A binder at this site has to cover exposed aromatic and aliphatic side chains, many of them on loops, while accommodating the positively charged lysines and arginines among them. The target is an MmcQ/YjbR family DNA-binding protein from the Pseudomonas syringae group, and the binder is a helical miniprotein of 65 residues.

Target sequence: MPKSPQKTLHKEDIARFCLDLPGAREDYKWGGIRVFSVAEKKMFAVMDLVGEDLAFKVHPELFLGYVDRPGIRPAPYLARAHWISVADLKTLSADEVRDLLTRSHQLVVGKLPKRQQIGLKL

Starting binder sequence: MTRVEMYLDMLEAVGSVDDGSDEFLREFRKYKGKDPRKALEIALRYWKDDEEARRMINKALKELQ

Computed backbone of the complex, before any changes:
Amino acid sequence: MPKSPQKTLHKEDIARFCLDLPGAREDYKWGGIRVFSVAEKKMFAVMDLVGEDLAFKVHPELFLGYVDRPGIRPAPYLARAHWISVADLKTLSADEVRDLLTRSHQLVVGKLPKRQQIGLKL
Amino acid sequence: MTRVEMYLDMLEAVGSVDDGSDEFLREFRKYKGKDPRKALEIALRYWKDDEEARRMINKALKELQ
């Protein structure tokens, strides 16, 4: 049975990956959302506990390309901030998800005051 | 935490990662813990063009009645 990069990540694998990013912490909020953040309250990813959705920030230049894909839409309330919501994780490989989550984390870190970025940049 | 408090917390978190939200956050935070109706009205104006946000905020306003 292949354990290849083609296999989609399970929600626990995603959570583990997010928490390994520099300065990341998690909170359970809003009646069923797992929130991953840096600098206390600067969220870079949110994941449904029961549902299927994973949402995170993408670079503005890539936003329209992602939301055109099946199973991906602008994240509710967060489209202006260029967040996408992935309703079907099978549309992305595990490597793609890891890369996008890392990029989301770094996009959020890059908007912090410089003193707060120390130790959080990759 | 009440349901309205949950909505207020979520609106603040969403606003904090939105570009150009500084004025909204300043005004929203002024009332968030003191006058929830006022805070929700401020949020309703900020997200006036976002149908999903409007529905959630109006639901929260109804719960304050």

All structures and binding effects here are computed, not measured. Every substitution is made in the binder, on the best design so far, called the current lead.

## Trial 1

Q: What follows from changing alanine 13 and aspartate 19 to leucine? Ala13, on helix 1, touches target Trp30 and Met43, while loop residue Asp19 forms a salt bridge with target Lys111.

A: Predicted binding is about the same, so the starting design stays. Leu13 adds contact with target Lys29, but Leu19 only grazes Lys111, and binder Asp9 loses its polar contacts. Added packing may offset these losses.

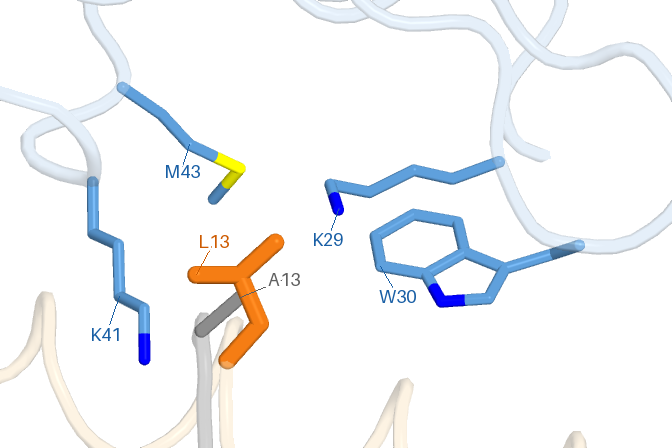
Alanine 13 to leucine, with the old side chain gray, the new one orange, and target Lys29, Trp30 and Met43 blue. Only one of the repeated predictions is pictured each time, with dashes for its possible hydrogen bonds; only those that persist from model to model count as bonds in the text.

## Trial 2

Q: Binder Val17, on helix 1, rests against target Met43 and Trp83. How does valine 17 to lysine fare?

A: Predicted binding is much stronger, and this becomes the current lead. Lys17 lies against target Met43 and Leu78 and hydrogen-bonds to the Met43 backbone, while binder Leu11, Trp47 and Asp50 gain contacts with target Tyr77. The benefit may come from this wider adjustment as well as the lysine itself.

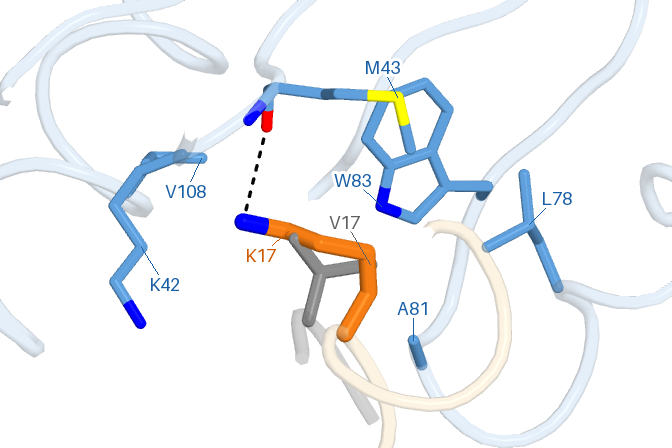
Valine 17 to lysine, beside target Met43, Leu78 and Trp83.

## Trial 3

Q: What about tyrosine 46 to arginine with methionine 56 to leucine? Tyr46, on helix 3, meets target Arg80 through packing and a backbone hydrogen bond; Met56, on helix 4, brushes target Tyr77.

A: The pair underperforms badly in silico, and no reliable complex emerges. Repulsion between Arg46 and target Arg80 is plausible, though neither substitution is tested alone.

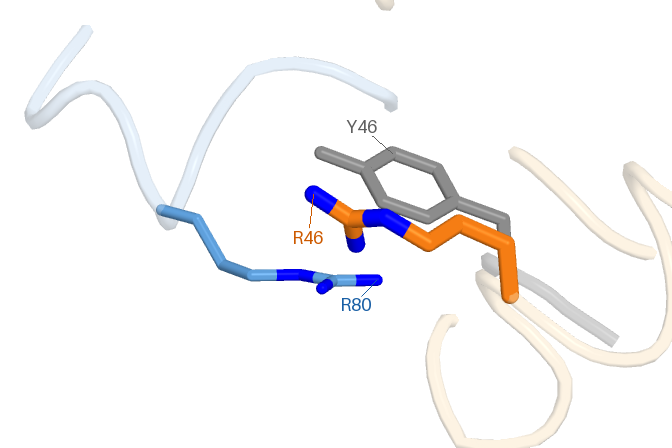
Tyrosine 46 to arginine, overlaid on the earlier pose near target Arg80.

## Trial 4

Q: Binder Met10, on helix 1, contacts target Trp30, Leu49 and Tyr77. Binder Asp50, in a loop, touches target Pro76 and hydrogen-bonds to the Tyr77 backbone. What do methionine 10 to phenylalanine and aspartate 50 to proline do?

A: The predicted effect is strongly negative, and the binder's placement becomes uncertain. Proline cannot supply aspartate's hydrogen bond, and a rigid ring may fit poorly where methionine flexes.

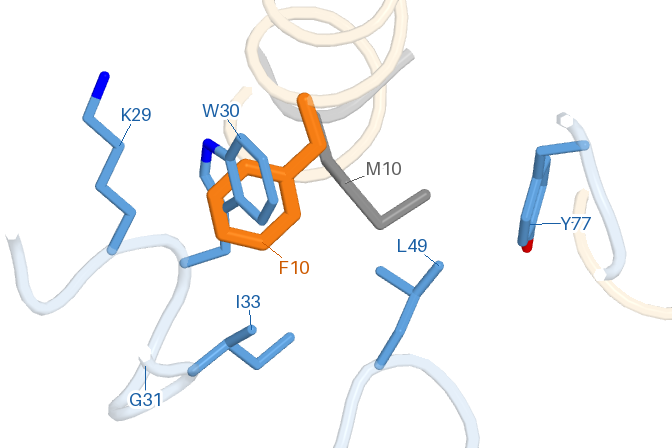
Methionine 10 to phenylalanine, overlaid on the earlier pose near target Trp30, Leu49 and Tyr77.

## Trial 5

Q: Binder Glu52, on helix 4, forms a salt bridge with target Arg73 and touches Pro76. What comes of glutamate 52 to tyrosine?

A: Predicted binding is much weaker, with no dependable bound arrangement. Losing the charge pair may matter in this particular lead, but no contacts are available to confirm it.

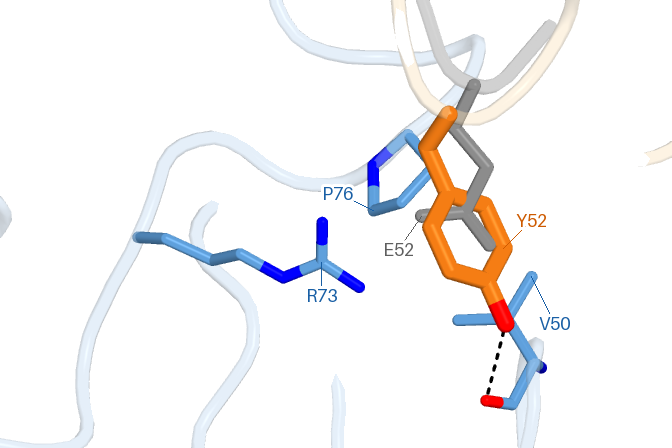
Glutamate 52 to tyrosine, beside target Val50, Arg73 and Pro76.

## Trial 6

Q: Binder Tyr7, on helix 1, leans on target Tyr77 and hydrogen-bonds to it. How does tyrosine 7 to glycine compare?

A: It underperforms by a wide margin in silico. Gly7 makes no lasting target contact, and the binder sits differently. Glycine removes the ring and may also loosen the helix.

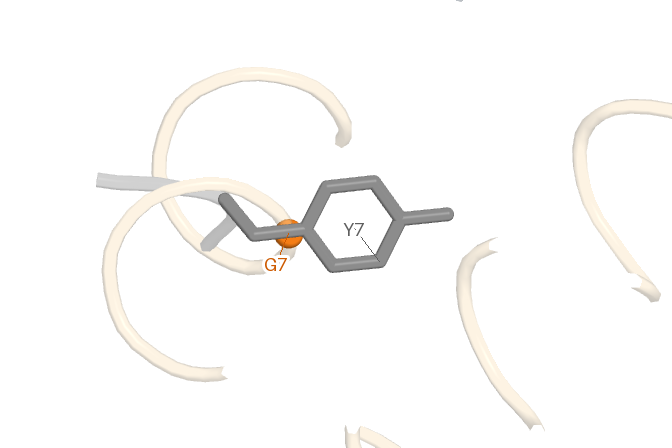
Tyrosine 7 to glycine, with the earlier binder overlaid on the variant's pose.

## Trial 7

Q: What results from alanine 13 to glutamate with aspartate 18 to alanine? Ala13 touches target Trp30, and loop residue Asp18 forms a salt bridge with target Arg80.

A: The pair outperforms the current lead in silico, and both substitutions carry forward. Glu13 keeps the Trp30 contact and pairs with the charge of target Lys29, while Ala18 tucks against target Arg80 and Ala81. The new salt bridge, the compact alanine or both could be responsible.

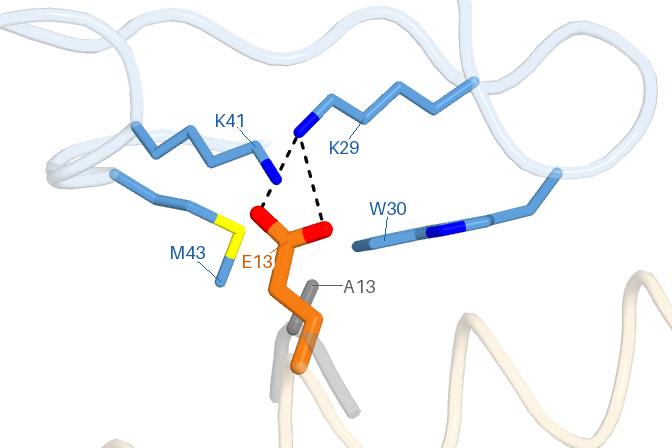
Alanine 13 to glutamate, beside target Lys29 and Trp30.

## Trial 8

Q: Binder Ala53, on helix 4, sits against target Tyr77. What does alanine 53 to methionine do?

A: The predicted effect is large and negative. The binder cannot be placed reliably, perhaps because there is little room beside that ring for a longer side chain.

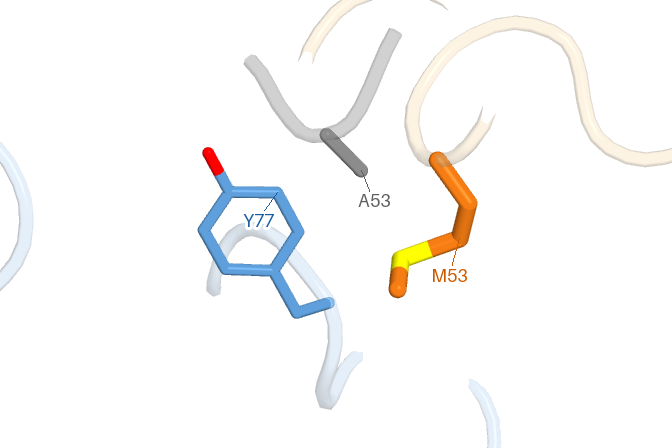
Alanine 53 to methionine, beside target Tyr77.

## Trial 9

Q: How do glutamate 13 to methionine and serine 21 to alanine fare? Glu13 engages target Lys29 and Trp30; Ser21, on helix 2, has no persistent target contact.

A: Predicted binding is essentially unchanged, and neither is kept. Met13 lies against target Lys29, Trp30 and Met43, while Ala21 stays off the interface. Nonpolar contact may compensate for the missing salt bridge.

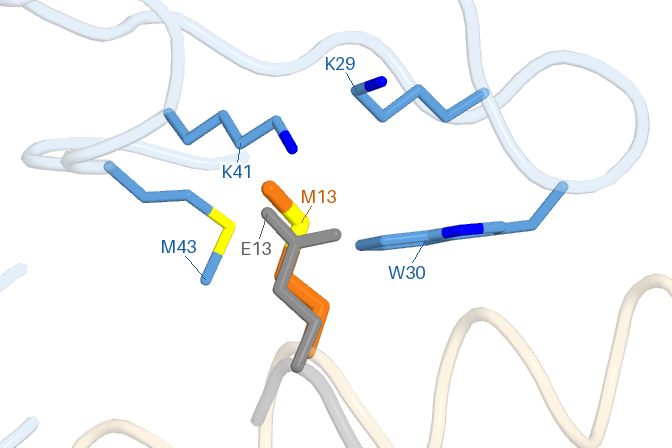
Glutamate 13 to methionine, beside target Lys29, Trp30 and Met43.

## Trial 10

Q: Binder Asp50 touches target Pro76 and bonds to the Tyr77 backbone. What follows from aspartate 50 to leucine?

A: Predicted binding is far weaker. Leu50 touches both target residues but lacks the hydrogen bond, suggesting that packing cannot replace it.

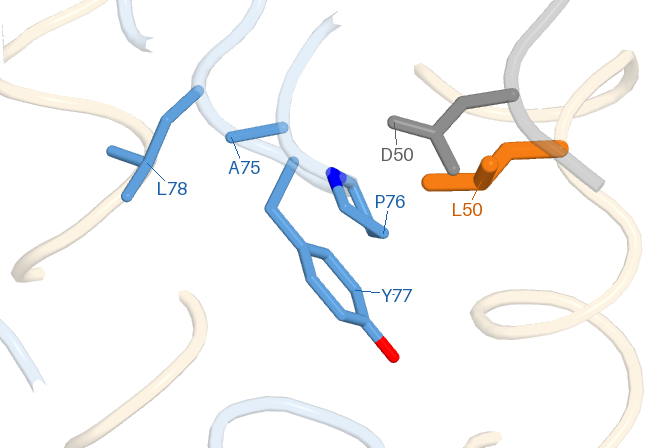
Aspartate 50 to leucine, beside target Pro76 and Tyr77.

## Trial 11

Q: What about alanine 18 to phenylalanine with tyrosine 46 to aspartate? Both old residues contact target Arg80, and Ala18 also meets target Ala81.

A: This variant underperforms heavily in silico. Phe18 retains alanine's partners and Asp46 gains a salt bridge to Arg80, yet binder Leu11, Val14 and Lys17 lose packing contacts. Bulk at 18 or the missing ring at 46 may shift helix 1.

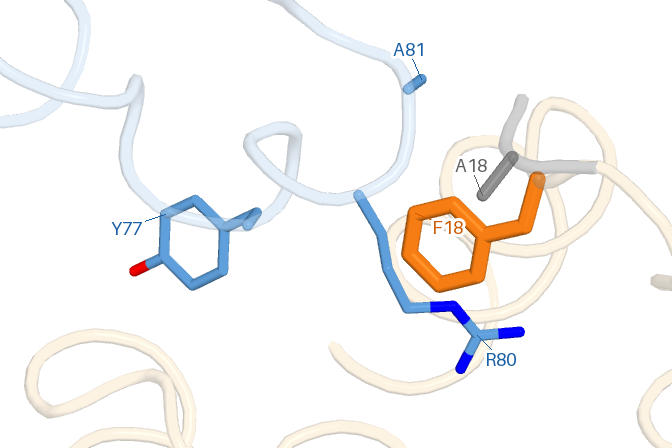
Alanine 18 to phenylalanine, beside target Tyr77, Arg80 and Ala81.

## Trial 12

Q: Binder Trp47, on helix 3, rests on target Tyr77 and hydrogen-bonds to its backbone; binder Glu52 contacts target Val50, Arg73 and Pro76. What comes of tryptophan 47 to isoleucine with glutamate 52 to tryptophan?

A: The predicted effect is sharply negative, leaving no trustworthy model of the complex. Isoleucine lacks tryptophan's hydrogen-bonding ring and Trp52 cannot form a salt bridge, so either could contribute.

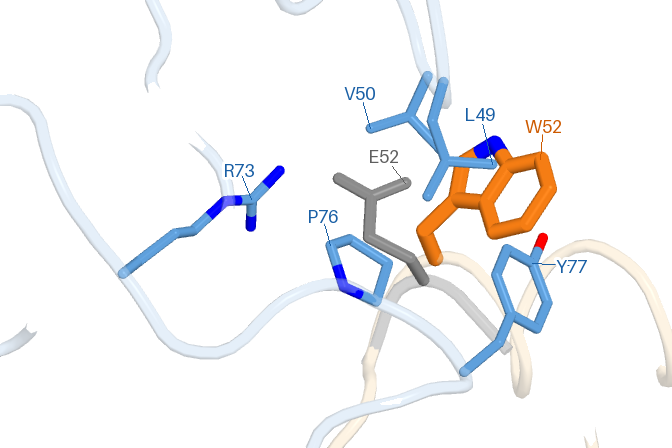
Glutamate 52 to tryptophan, overlaid on the earlier pose near target Val50, Arg73 and Pro76.

## Trial 13

Q: How does glutamate 13 to tryptophan with aspartate 50 to methionine compare? Glu13 pairs with target Lys29, and Asp50 bonds to the backbone of target Tyr77.

A: Predicted binding is much weaker, and the binding geometry is unresolved. Losing Asp50 may be enough, as trial 10 suggests, so the effect of Trp13 remains unknown.

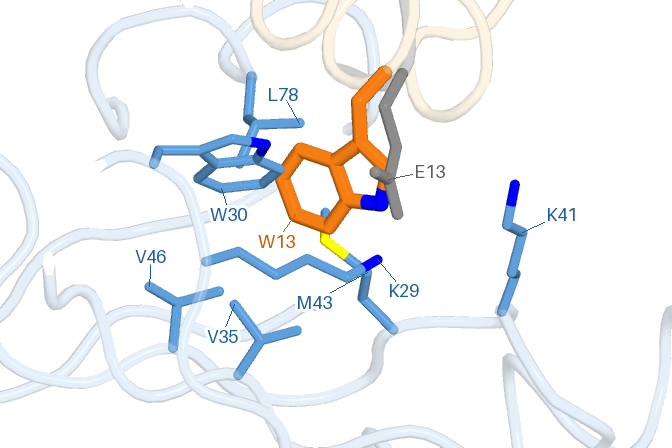
Glutamate 13 to tryptophan, overlaid on the earlier pose near target Lys29, Trp30 and Met43.

## Trial 14

Q: Binder Ala18 nestles against target Arg80 and Ala81. What does alanine 18 to tyrosine do?

A: It greatly underperforms the current lead in silico. Tyr18 adds contact with target Leu78 and a hydrogen bond to the Tyr77 backbone, while binder Val14 loses target Trp30 and binder Glu52 loses target Val50. The ring may displace the binder, though these contacts do not explain so large a drop.

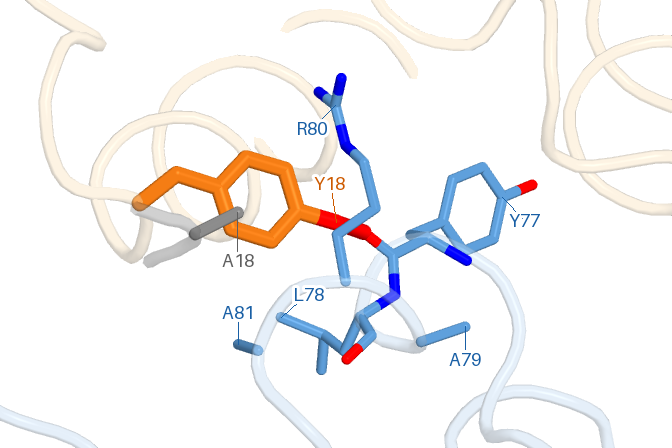
Alanine 18 to tyrosine, beside target Tyr77, Leu78, Arg80 and Ala81.

## Trial 15

Q: What results from lysine 17 to valine with glutamate 52 to tyrosine? Lys17 touches target Met43 and Leu78 and bonds to the Lys41 backbone; Glu52 touches target Val50 and Pro76 and pairs with Arg73.

A: The predicted effect is positive, and the variant becomes the current lead. Val17 keeps only Leu78, Tyr52 spreads across target Val50, Pro76 and Tyr77, and binder Tyr7 regains its hold on Tyr77. Earlier, Tyr52 alone did poorly and lysine surpassed valine at 17, so these preferences appear to depend on the surrounding sequence. The contacts do not settle why.

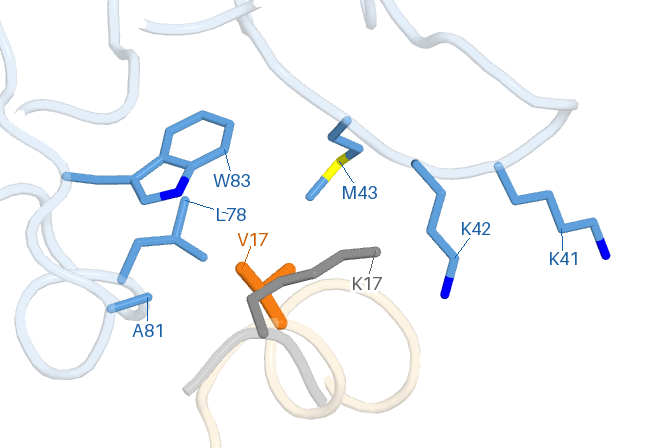
Lysine 17 to valine, beside target Lys41, Met43 and Leu78.

## Trial 16

Q: Binder Asp50 still hydrogen-bonds to the backbone of target Tyr77. How does aspartate 50 to threonine fare?

A: Predicted binding is weaker, so aspartate stays. Thr50 has no stable target contact; although polar, it is probably too short to reproduce the bond.

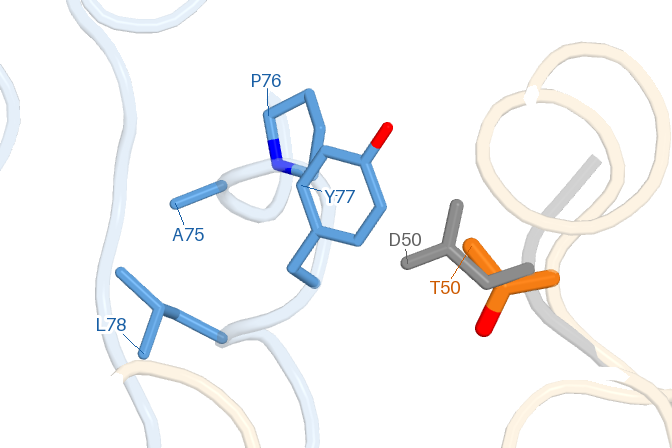
Aspartate 50 to threonine, beside target Pro76 and Tyr77.

## Trial 17

Q: What about glutamate 13 to phenylalanine with aspartate 19 to leucine? The old residues form salt bridges with target Lys29 and Lys111, respectively.

A: The predicted effect is roughly neutral, and the current lead stands. Phe13 reaches target Lys29, Trp30, Val35, Lys41 and Met43, and Leu19 meets target Arg80. Broader packing may balance the lost charge pairs.

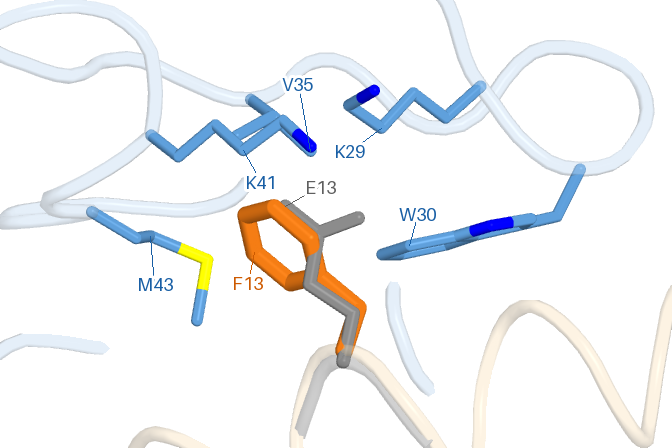
Glutamate 13 to phenylalanine, beside target Lys29, Trp30, Val35, Lys41 and Met43.

## What the predictions favor

The best design comes from trial 15, with much stronger predicted binding than the start and a confidently modelled interface. It differs from the start by Glu13, Ala18 and Tyr52.

Final binder sequence: MTRVEMYLDMLEEVGSVADGSDEFLREFRKYKGKDPRKALEIALRYWKDDEYARRMINKALKELQ

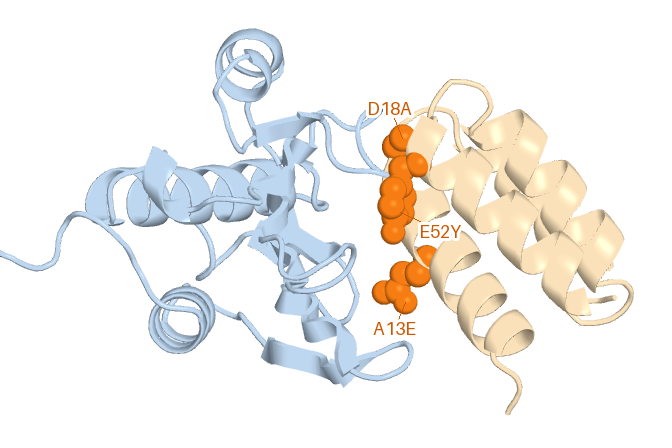
The final complex, with the target pale blue, the binder pale orange and side chains that differ from the start as orange spheres.

The predictions favor surrounding target Tyr77 with the binder's aromatic Tyr7 and Trp47, a small Ala53, and an Asp50 that hydrogen-bonds to the target backbone. On binder helix 1, nonpolar Met6, Met10, Leu11, Val14 and Val17 cover the patch formed by target Trp30, Tyr77 and Leu78. Binder Tyr46 and a compact Ala18 meet target Arg80.

Binder position 13 is more permissive: glutamate pairs with target Lys29, but variants bearing leucine, methionine or phenylalanine hold level, some even without the Asp19 salt bridge. Binder positions 17 and 52 are best judged together, since Tyr52 is favored only in a design that also has Val17, Glu13 and Ala18. The predictions argue against bulk at binder positions 18 and 53, stripping the side chain from Tyr7, and replacing Asp50.